# Fitting a helical minibinder to a CheW-like domain

A surface made of exposed hydrophobic side chains, open backbone groups and scattered charges asks two things of a binder: to cover the nonpolar parts, and to avoid burying polar groups without a partner. That was the problem at this site on a CheW-like domain-containing protein, approached with a 66-residue helical minibinder. All structures and binding changes described here came from computational prediction, with no laboratory measurement.

Target sequence: MDKDVMQKKDFVELLGFRLGGQDYAIRIESVREVADLMERTRVPFSPHGFLGVMSLKGEVIPLIDLRSLFGFPDEINGTERVIVVKTDGEAVGFLVDNVTGIYPVSEDSINPLKGTKYVNGELKFDGSIVRLLDHNAVLENFFKSTREISRK

Starting binder: MTLKEFLEEKKELFPDEYKEEVEELIEVLEKFKEKANPKSIKKLEKWLQYFLESFVDKIEEEEENQ

The two are predicted to dock like this:
């Protein structure tokens, strides 16, 4: 925190989570809720990283396994959580290994990243590097061209 | 075009080895018609068809490269 007035007024809250033993976060305003993985229904012909769908509060929620998408071990062992994000009228669930908490950070502590797949920032928090998920990039890459996603 | 009509049009690309997957796809849609609101069901059908079309495109592309 090296800018006196701006940094104290420009805090954002992040929801922390883990994939493959590494720390990630998403801006809390993009998160609708955190849920347990409910009984999921497999969807045939779906691309790599699409885990299936689940019913939540009368909605069908597509599930994207971020562990699979990032190339980490993706076995389901019952400790996983689903981060439900809200975008332009849709809800999508991201399966993660664990949710680590909600914490405030200075906006200025987030360093932008360019050319990184699905991650658009990073910061140092509590001695660890935390990577900021670009959830819109995940959704765009996943739905705009499923064939291209499977090749990348 | 409905999901069933699309599957019938492309049936030559779905030999017997995909028969169970095709049936499972239809069953996914039917399963949720009882559990979810109509707007969510429309979105589900759109996703199912999008994934199926992408799979068919991949198969057709592979046949052209032979």
């Amino acid at each position: 925190m090296d800018k006196d007035v701006m940094q104290k007024k420009d805090f954002v809250e992040l929801l922390g989570f883990r994939l493959g033993g590494q720390d990630y976060a998403i801006r809390i305003e993009s998160v609708r809720e955190v849920a347990d993985l409910m009984e999921r229904t497999r969807v045939p012909f779906s691309p790599h990283g699409f885990l299936g769908v689940m019913s939540l509060k009368g909605e069908v929620i597509p599930l994207i396994d971020l562990r699979s998408l990032f190339g980490f071990p993706d076995e389901i062992n019952g400790t996983e959580r689903v981060i439900v994000v809200k975008t332009d009228g849709e809800a999508v669930g991201f399966l993660v290994d664990n949710v680590t908490g909600i914490y405030p950070v200075s906006e200025d502590s987030i360093n932008p990243l360019k050319g990184t797949k699905y991650v658009n920032g990073e910061l140092k928090f509590d001695g660890s590097i935390v990577r900021l998920l670009d959830h819109n990039a995940v959704l765009e890459n996943f739905f705009k061209s499923t064939r291209e996603i499977s090749r990348k | 075009m409905t999901l069933k009509e699309f599957l019938e049009e492309k049936k030559e690309l779905f030999p017997d080895e995909y028969k169970e997957e095709v049936e499972e796809l239809i069953e996914v849609l039917e399963k949720f018609k009882e559990k979810a609101n109509p707007k969510s069901i429309k979105k589900l059908e759109k996703w199912l068809q999008y994934f199926l079309e992408s799979f068919v495109d991949k198969i057709e592309e592979e046949e052209e490269n032979q």

In the starting model, the binder's second helix ran along the target loop from Thr41 to Phe45. Its third helix reached from the target's Val60 and Pro62 to Phe142 and Phe143, and the turn between these helices hydrogen-bonded to the backbone of the target's Gly58. Every replacement below was made in the binder and compared with the baseline, the best design up to that point.

## Design 1

Valine went in place of Ile41, which grazed the target's Val60, and arginine in place of Lys43, which lay against the target's Glu90 and hydrogen-bonded to its Gly89 backbone. The pair was predicted to strengthen binding and became the baseline.

Arg43 kept both contacts, Val41 made no steady one, and the binder's Tyr50 gained the target's Ser145. Arginine may suit this acidic edge, but the two replacements were not separated.

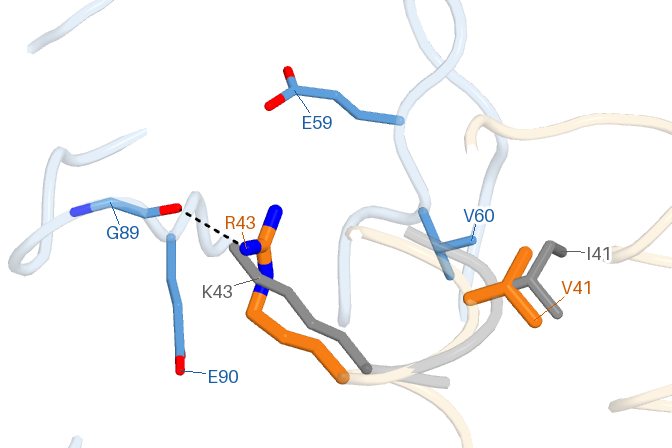
Arginine in place of Lys43 and valine in place of Ile41 near the target's Val60, Gly89 and Glu90, with old side chains gray, new ones orange and target residues blue. Only one of the repeated predictions is pictured each time, with dashes for its possible hydrogen bonds; only those that persist from model to model count as bonds in the text.

## Design 2

Aspartate was tried in place of Glu21, a second-helix residue resting on the target's Pro44 and Phase45-side loop surface at Phe45. Predicted affinity was essentially unchanged, and the baseline stayed.

The shorter acid reached both residues. Elsewhere, the binder's Arg43 gained a salt bridge to the target's Glu90 while its Tyr50 lost some contacts, changes that may have offset each other.

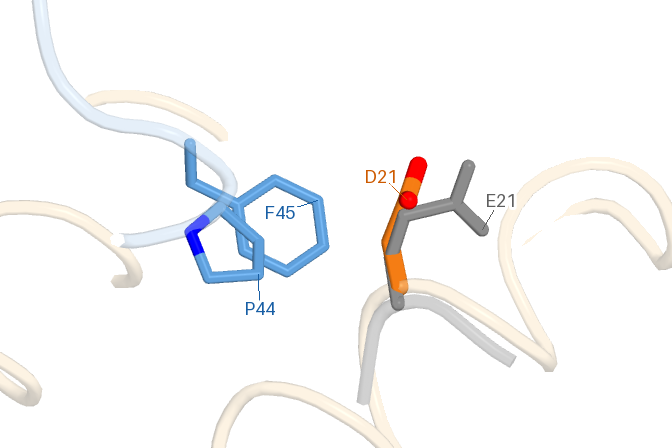
Aspartate in place of Glu21, beside the target's Pro44 and Phe45.

## Design 3

Aspartate went in place of Lys35, which brushed the target's Ser55 and Gly58, and glutamate in place of Ala36, which rested on the target's Glu59. The modelled interaction got weaker.

Glu36 hydrogen-bonded to the target's Ser55 and touched Gly58 and Val60, but Asp35 found no steady partner, and the binder's Asn37 lost a hydrogen bond to Gly58. Two extra acids near the target's Glu59 may have unsettled the turn.

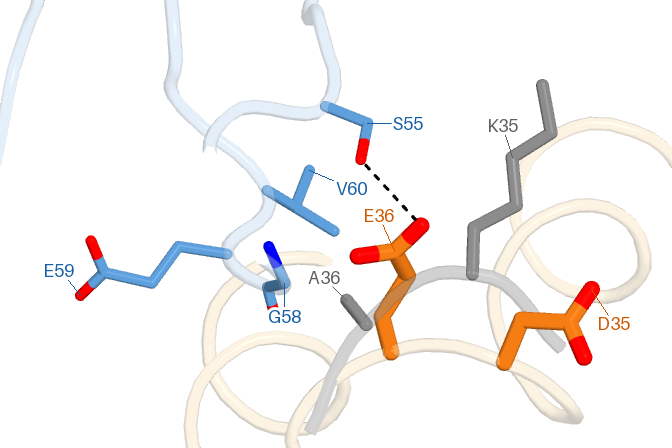
Aspartate in place of Lys35 and glutamate in place of Ala36, with the target's Ser55, Gly58, Glu59 and Val60.

## Design 4

This design put asparagine in place of Glu24, phenylalanine in place of Leu44, histidine in place of Tyr50 and phenylalanine in place of Asp57. On the target, Glu24 had paired with Arg42, Leu44 had covered Val60, and Tyr50 had spanned Phe142 to Thr146; Asp57 had no steady contact. The result was a large predicted loss.

No reliable binding arrangement emerged. A missing salt bridge or crowding at Val60 was plausible, but neither was isolated.

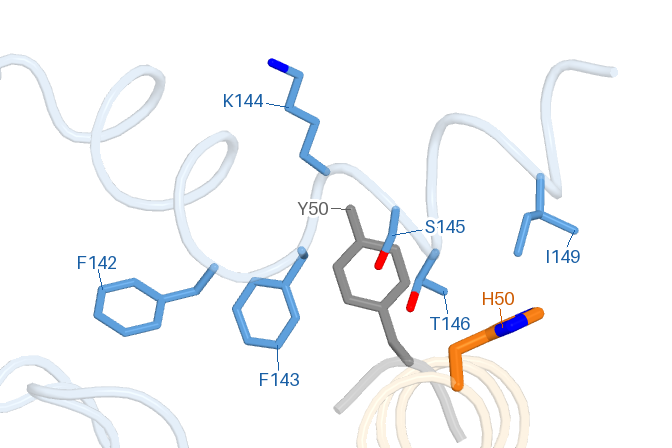
Histidine in place of Tyr50, with the target's Phe142 to Thr146 and Ile149.

## Design 5

Serine went in place of Ala36, arginine in place of Leu44, tryptophan in place of Phe51 and aspartate in place of Glu61. The first three had touched, respectively, the target's Glu59, its Val60, and its Ser46, Pro47 and Phe50; Glu61 had no regular partner. The design was far inferior by the score.

The model could not place it with confidence. A charge against Val60 or an oversized ring at position 51 could each have spoiled the hydrophobic fit.

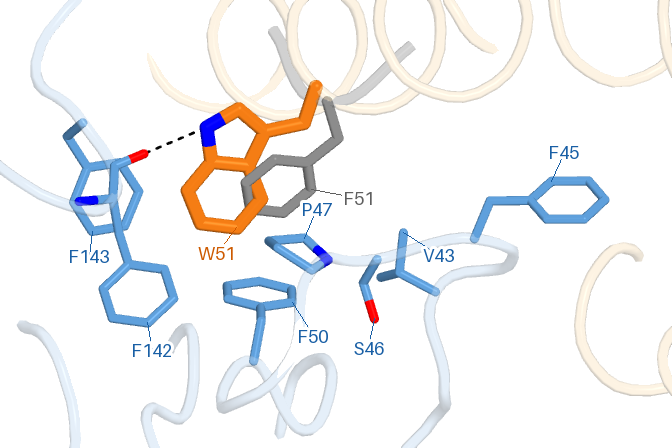
Tryptophan in place of Phe51, among target residues including Phe45, Pro47, Phe50 and Phe143.

## Design 6

Lysine was put in place of Phe32, whose ring lay on the target's Thr41, Val53, Ser55 and Val60, and tyrosine in place of Asp57, which made no lasting contact. Predicted affinity was much lower.

No trustworthy complex was obtained. The likelier culprit was Lys32, a flexible charge where a ring had covered two valines, although Tyr57 could not be excluded.

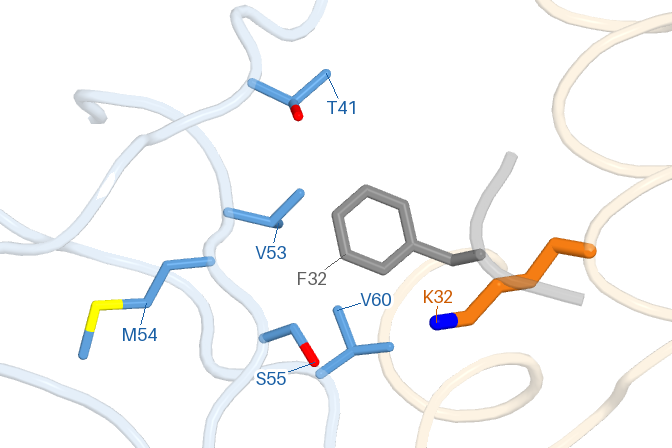
Lysine in place of Phe32, laid onto the earlier design's pose, with the target's Thr41, Val53, Ser55 and Val60.

## Design 7

The only replacement was glutamate in place of Val28, which sat against the target's Thr41. It was predicted to weaken binding severely.

The binder no longer docked convincingly, and here a single residue was responsible. Position 28 lay amid the second helix's hydrophobic face, where a carboxylate would probably lose water without gaining a partner.

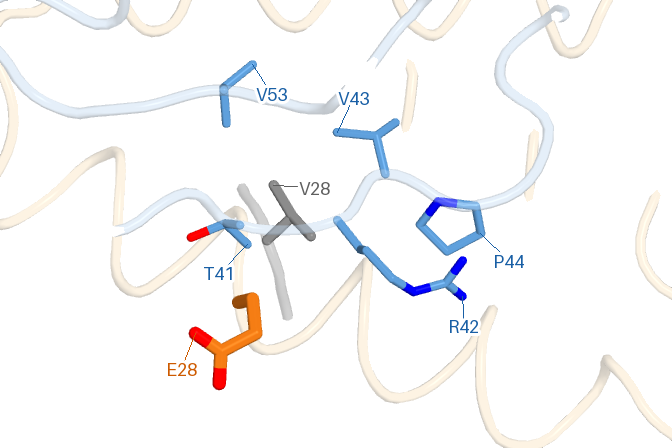
Glutamate in place of Val28, laid onto the earlier design's pose, with the target's Thr41 to Pro44 and Val53.

## Design 8

Methionine went in place of Val28, lysine in place of Ala36, leucine in place of Asn37 and histidine in place of Tyr50. The originals had contacted the target's Thr41, Glu59, Gly58 backbone and Phe142 to Thr146, respectively. The modelled interaction got far weaker.

The binder adopted a different pose. Met28 reached the target's Thr41 and Val43, Leu37 and more faintly Lys36 met its Val60, and His50 only grazed its Arg151. Losing Asn37's hydrogen bonds may have released the turn, though any of the four could have contributed.

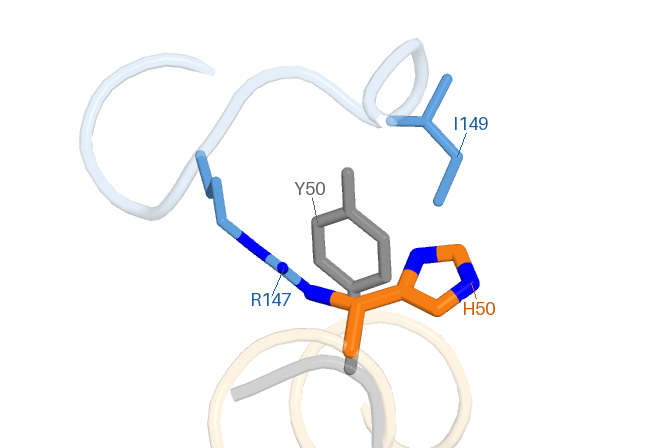
Histidine in place of Tyr50, with the old binder laid onto the new pose, near the target's Arg147 and Ile149.

## Design 9

Glycine in place of Phe32 removed the side chain that covered the target's Thr41, Val53, Ser55 and Val60. This design was inferior by the score.

Gly32 only skimmed the target's Gly58 and Val60, and the binder shifted. Its Glu21 and Val22 left the target's Phe45, and Glu24 lost its bridge to Arg42. The ring apparently helped position the whole helix, although glycine's poor helix propensity may also have mattered.

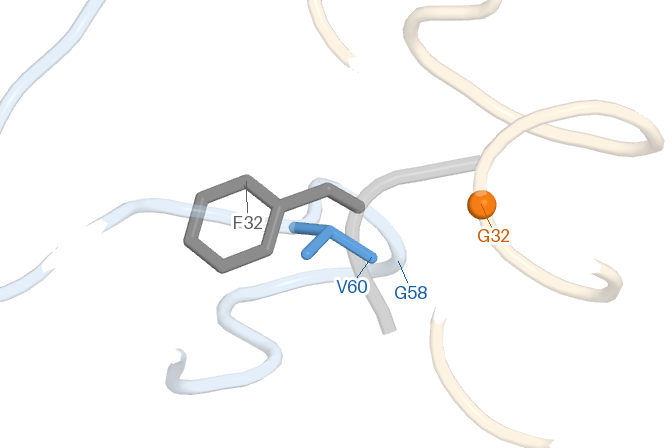
Glycine in place of Phe32, with the old binder laid onto the new pose, near the target's Gly58 and Val60.

## Design 10

Lysine went in place of both Tyr50 and Glu60. The tyrosine had lain along the target's Phe142 to Thr146, with hydrogen bonds to the Lys144 and Ser145 backbone; the glutamate had no steady contact. Predicted affinity stayed about level, so the baseline was retained.

Lys50 touched that region only lightly, and Lys60 engaged nothing consistently. Despite its extensive contacts, the tyrosine seemed dispensable.

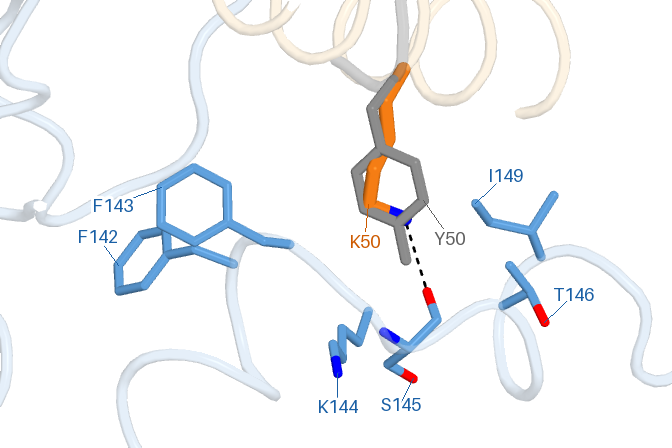
Lysine in place of Tyr50, with the target's Phe142 to Thr146 and Ile149.

## Design 11

Leucine was tried in place of Phe32, which covered the target's Val53 and Val60 patch, and asparagine in place of Phe51, which met its Ser46, Pro47 and Phe50. A large predicted loss followed.

Leu32 scarcely reached Val53, Asn51 had no steady contact, and the binder shifted, losing hydrogen bonds to the target's Thr41 and Gly58. Removing both rings probably left two hydrophobic patches poorly covered, with each one's share unknown.

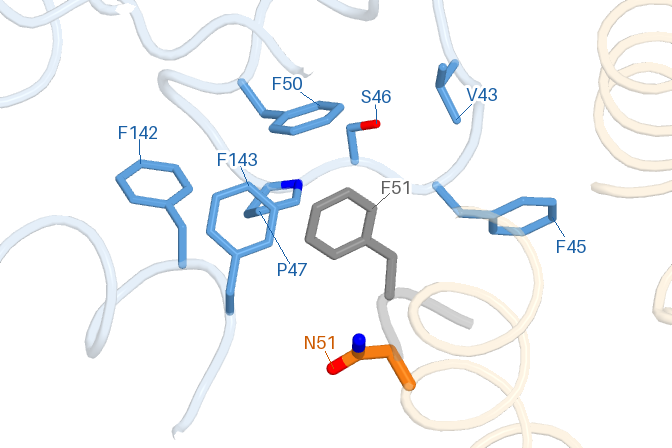
Asparagine in place of Phe51, among target residues including Ser46, Pro47 and Phe50.

## Design 12

Histidine went in place of Tyr18, isoleucine in place of Trp47, lysine in place of Tyr50 and alanine in place of Leu52. On the target, Tyr18 had grazed Phe45 and Leu52 had packed against it, Trp47 had covered Val60, Pro62 and Phe143, and Tyr50 had spanned Phe142 to Thr146. The design was superior by the score, and all four were carried forward.

His18 and the unchanged Phe51 now packed against the target's Phe45, while Ile47 kept Pro62 and Phe143. Lys50 made light contacts, Ala52 had no steady one, and Glu24 lost its salt bridge. Smaller side chains may have let the helices settle around Phe45, but no single replacement could be credited.

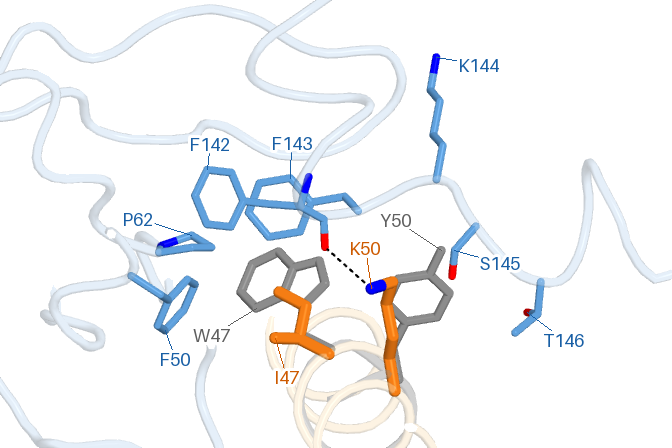
Isoleucine in place of Trp47 and lysine in place of Tyr50, with the target's Phe50, Pro62 and Phe142 to Thr146.

## Design 13

Glutamate was put in place of Leu25, which lay on the target's Pro44 and Phe45, and leucine in place of Ile47, which lay on its Pro62 and Phe143. Together they were predicted to weaken binding greatly.

Leu47 kept its partners and added the target's Phe50. Glu25 held only Pro44, and as the binder shifted, its His18 and Glu21 also left Phe45. A charge in this hydrophobic cluster was the likelier cause.

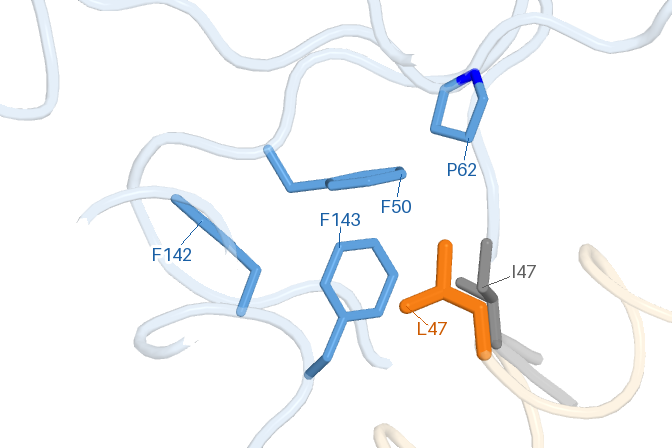
Leucine in place of Ile47, with the target's Phe50, Pro62, Phe142 and Phe143.

## Design 14

Leucine went in place of Val22, one of several residues around the target's Phe45. The score showed no real difference, and valine stayed.

Leu22 made the same contact, suggesting room for a larger aliphatic side chain but no reward for it.

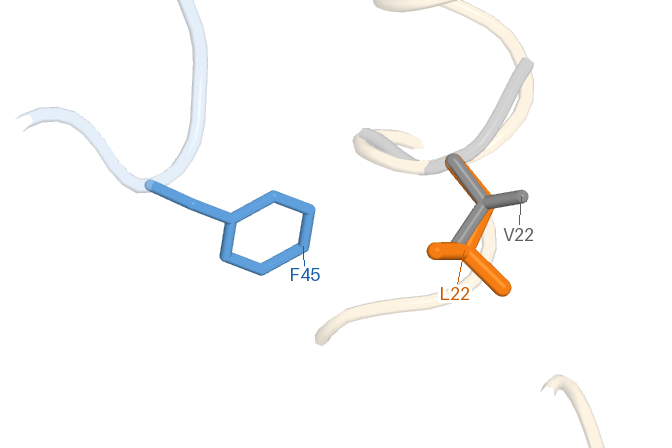
Leucine in place of Val22, beside the target's Phe45.

## Design 15

Aspartate in place of Glu21, still resting on the target's Pro44 and Phe45, was tried on the current baseline. Predicted affinity was higher, and this became the new baseline.

Asp21 kept both contacts and formed a salt bridge with the target's Arg42, while the binder's Glu24 regained its own. The same replacement had been neutral in design 2, whose baseline already had the Glu24 bridge. Its value thus depended on context, perhaps because Arg42 now lacked a partner.

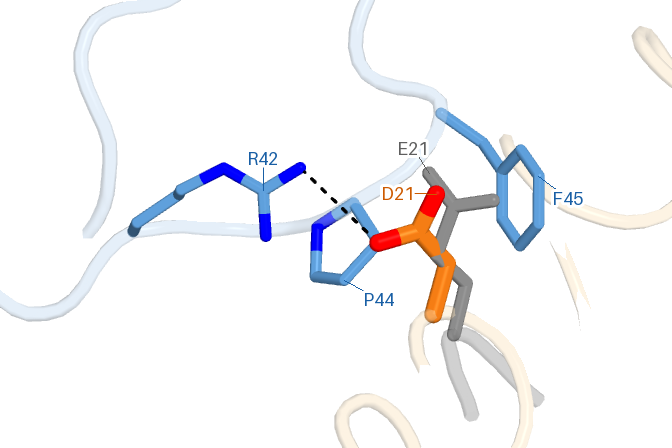
Aspartate in place of Glu21, with the target's Arg42, Pro44 and Phe45.

## Design 16

Methionine went in place of Phe14, a loop residue touching the target's Phe45, and isoleucine in place of Glu24, which bridged to its Arg42 and touched Pro44. The outcome was a predicted loss.

Met14 still met Phe45 and Ile24 still met Pro44, but the salt bridge from position 24 was gone. That was the most visible explanation, though losing the aromatic ring could also have counted.

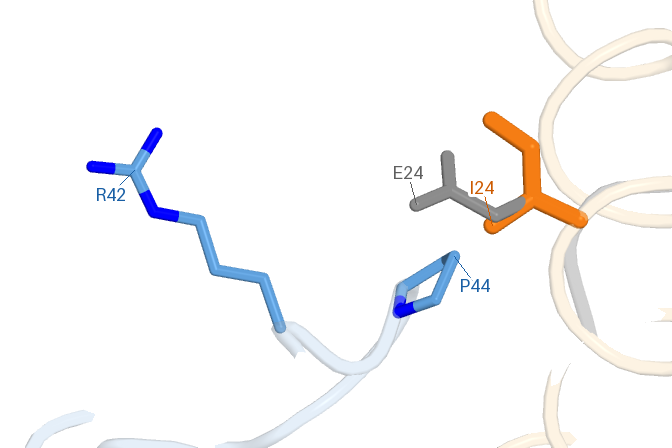
Isoleucine in place of Glu24, with the target's Arg42 and Pro44.

## Design 17

Valine was tried in place of Leu48, which reached from the third helix to the target's Val43. The modelled interaction got much weaker.

Val48 made only marginal contact with Val43. One carbon shorter and branched closer to the backbone, valine probably left a gap and suited the helix less well. This small contact change did not fully explain so large an effect.

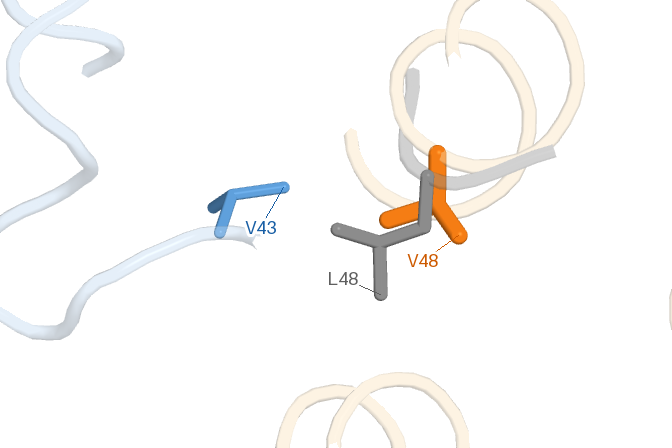
Valine in place of Leu48, beside the target's Val43.

## Design 18

This design carried methionine in place of Val22, phenylalanine in place of Glu24, leucine in place of Val28 and leucine in place of Phe55. Val22 and Phe55 had touched the target's Phe45, Glu24 its Arg42 and Pro44, and Val28 its Thr41. Predicted affinity was lower.

All four still contacted the target, with Phe24 on Thr41 and Pro44. However, position 24 lost its salt bridge and the binder's Phe14 left Phe45. As in design 16, nonpolar contact apparently did not compensate for the charge pair.

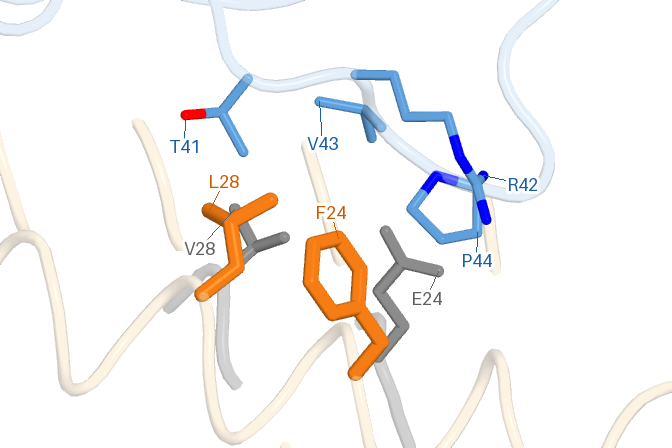
Phenylalanine in place of Glu24 and leucine in place of Val28, with the target's Thr41 to Pro44.

## Design 19

Glycine went in place of His18, isoleucine in place of Asp21, arginine in place of Ala36 and tyrosine in place of Arg43. On the target, His18 and Asp21 had flanked Phe45, Asp21 had also paired with Arg42, Ala36 had touched Glu59, and Arg43 had bonded to Glu90 and the Ala91 backbone. The design was markedly inferior by the score.

Gly18 and Arg36 had no steady contacts. Ile21 kept the target's Phe45, and Tyr43 lay on its Pro62 and Glu90 without the polar bonds. The Glu24 bridge vanished too, so the loss probably reflected several broken charge pairs and thinner cover of Phe45.

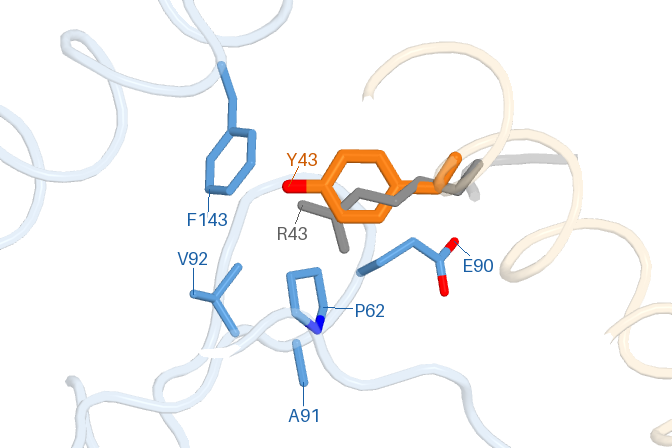
Tyrosine in place of Arg43, with the target's Pro62, Glu90, Ala91, Val92 and Phe143.

## What this target wants from a binder

The best binder was design 15, far superior to the start by the score and with a confidently predicted interface. It combined His18, Asp21, Val41, Arg43, Ile47, Lys50 and Ala52.

Final binder: MTLKEFLEEKKELFPDEHKEDVEELIEVLEKFKEKANPKSVKRLEKILQKFAESFVDKIEEEEENQ

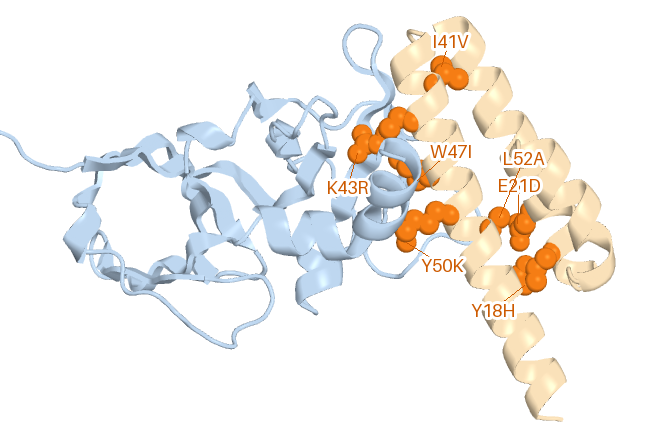
The final complex, with the target pale blue, the binder pale orange and side chains that differ from the start as orange spheres.

The predictions favored a continuous nonpolar face. The binder's Phe14, His18, Val22, Leu25, Phe51 and Phe55 surrounded the target's Phe45. Single replacements supported a large hydrophobic side chain at binder position 32 over the target's Val53 and Val60, an uncharged one at 28 against Thr41, and leucine at 48 to reach Val43. Evidence for keeping Leu25, Leu44 and Phe51 came only from combined replacements.

At the rim, the models favored acids at binder positions 21 and 24 facing the target's Arg42, arginine at 43 facing Glu90, and Asn37 bonded to the Gly58 backbone. Position 22 tolerated leucine, and positions 47 and 50 did not need aromatic rings. The predictions argued against putting charges into the hydrophobic face, shortening its anchoring side chains, or trading rim salt bridges for extra nonpolar bulk.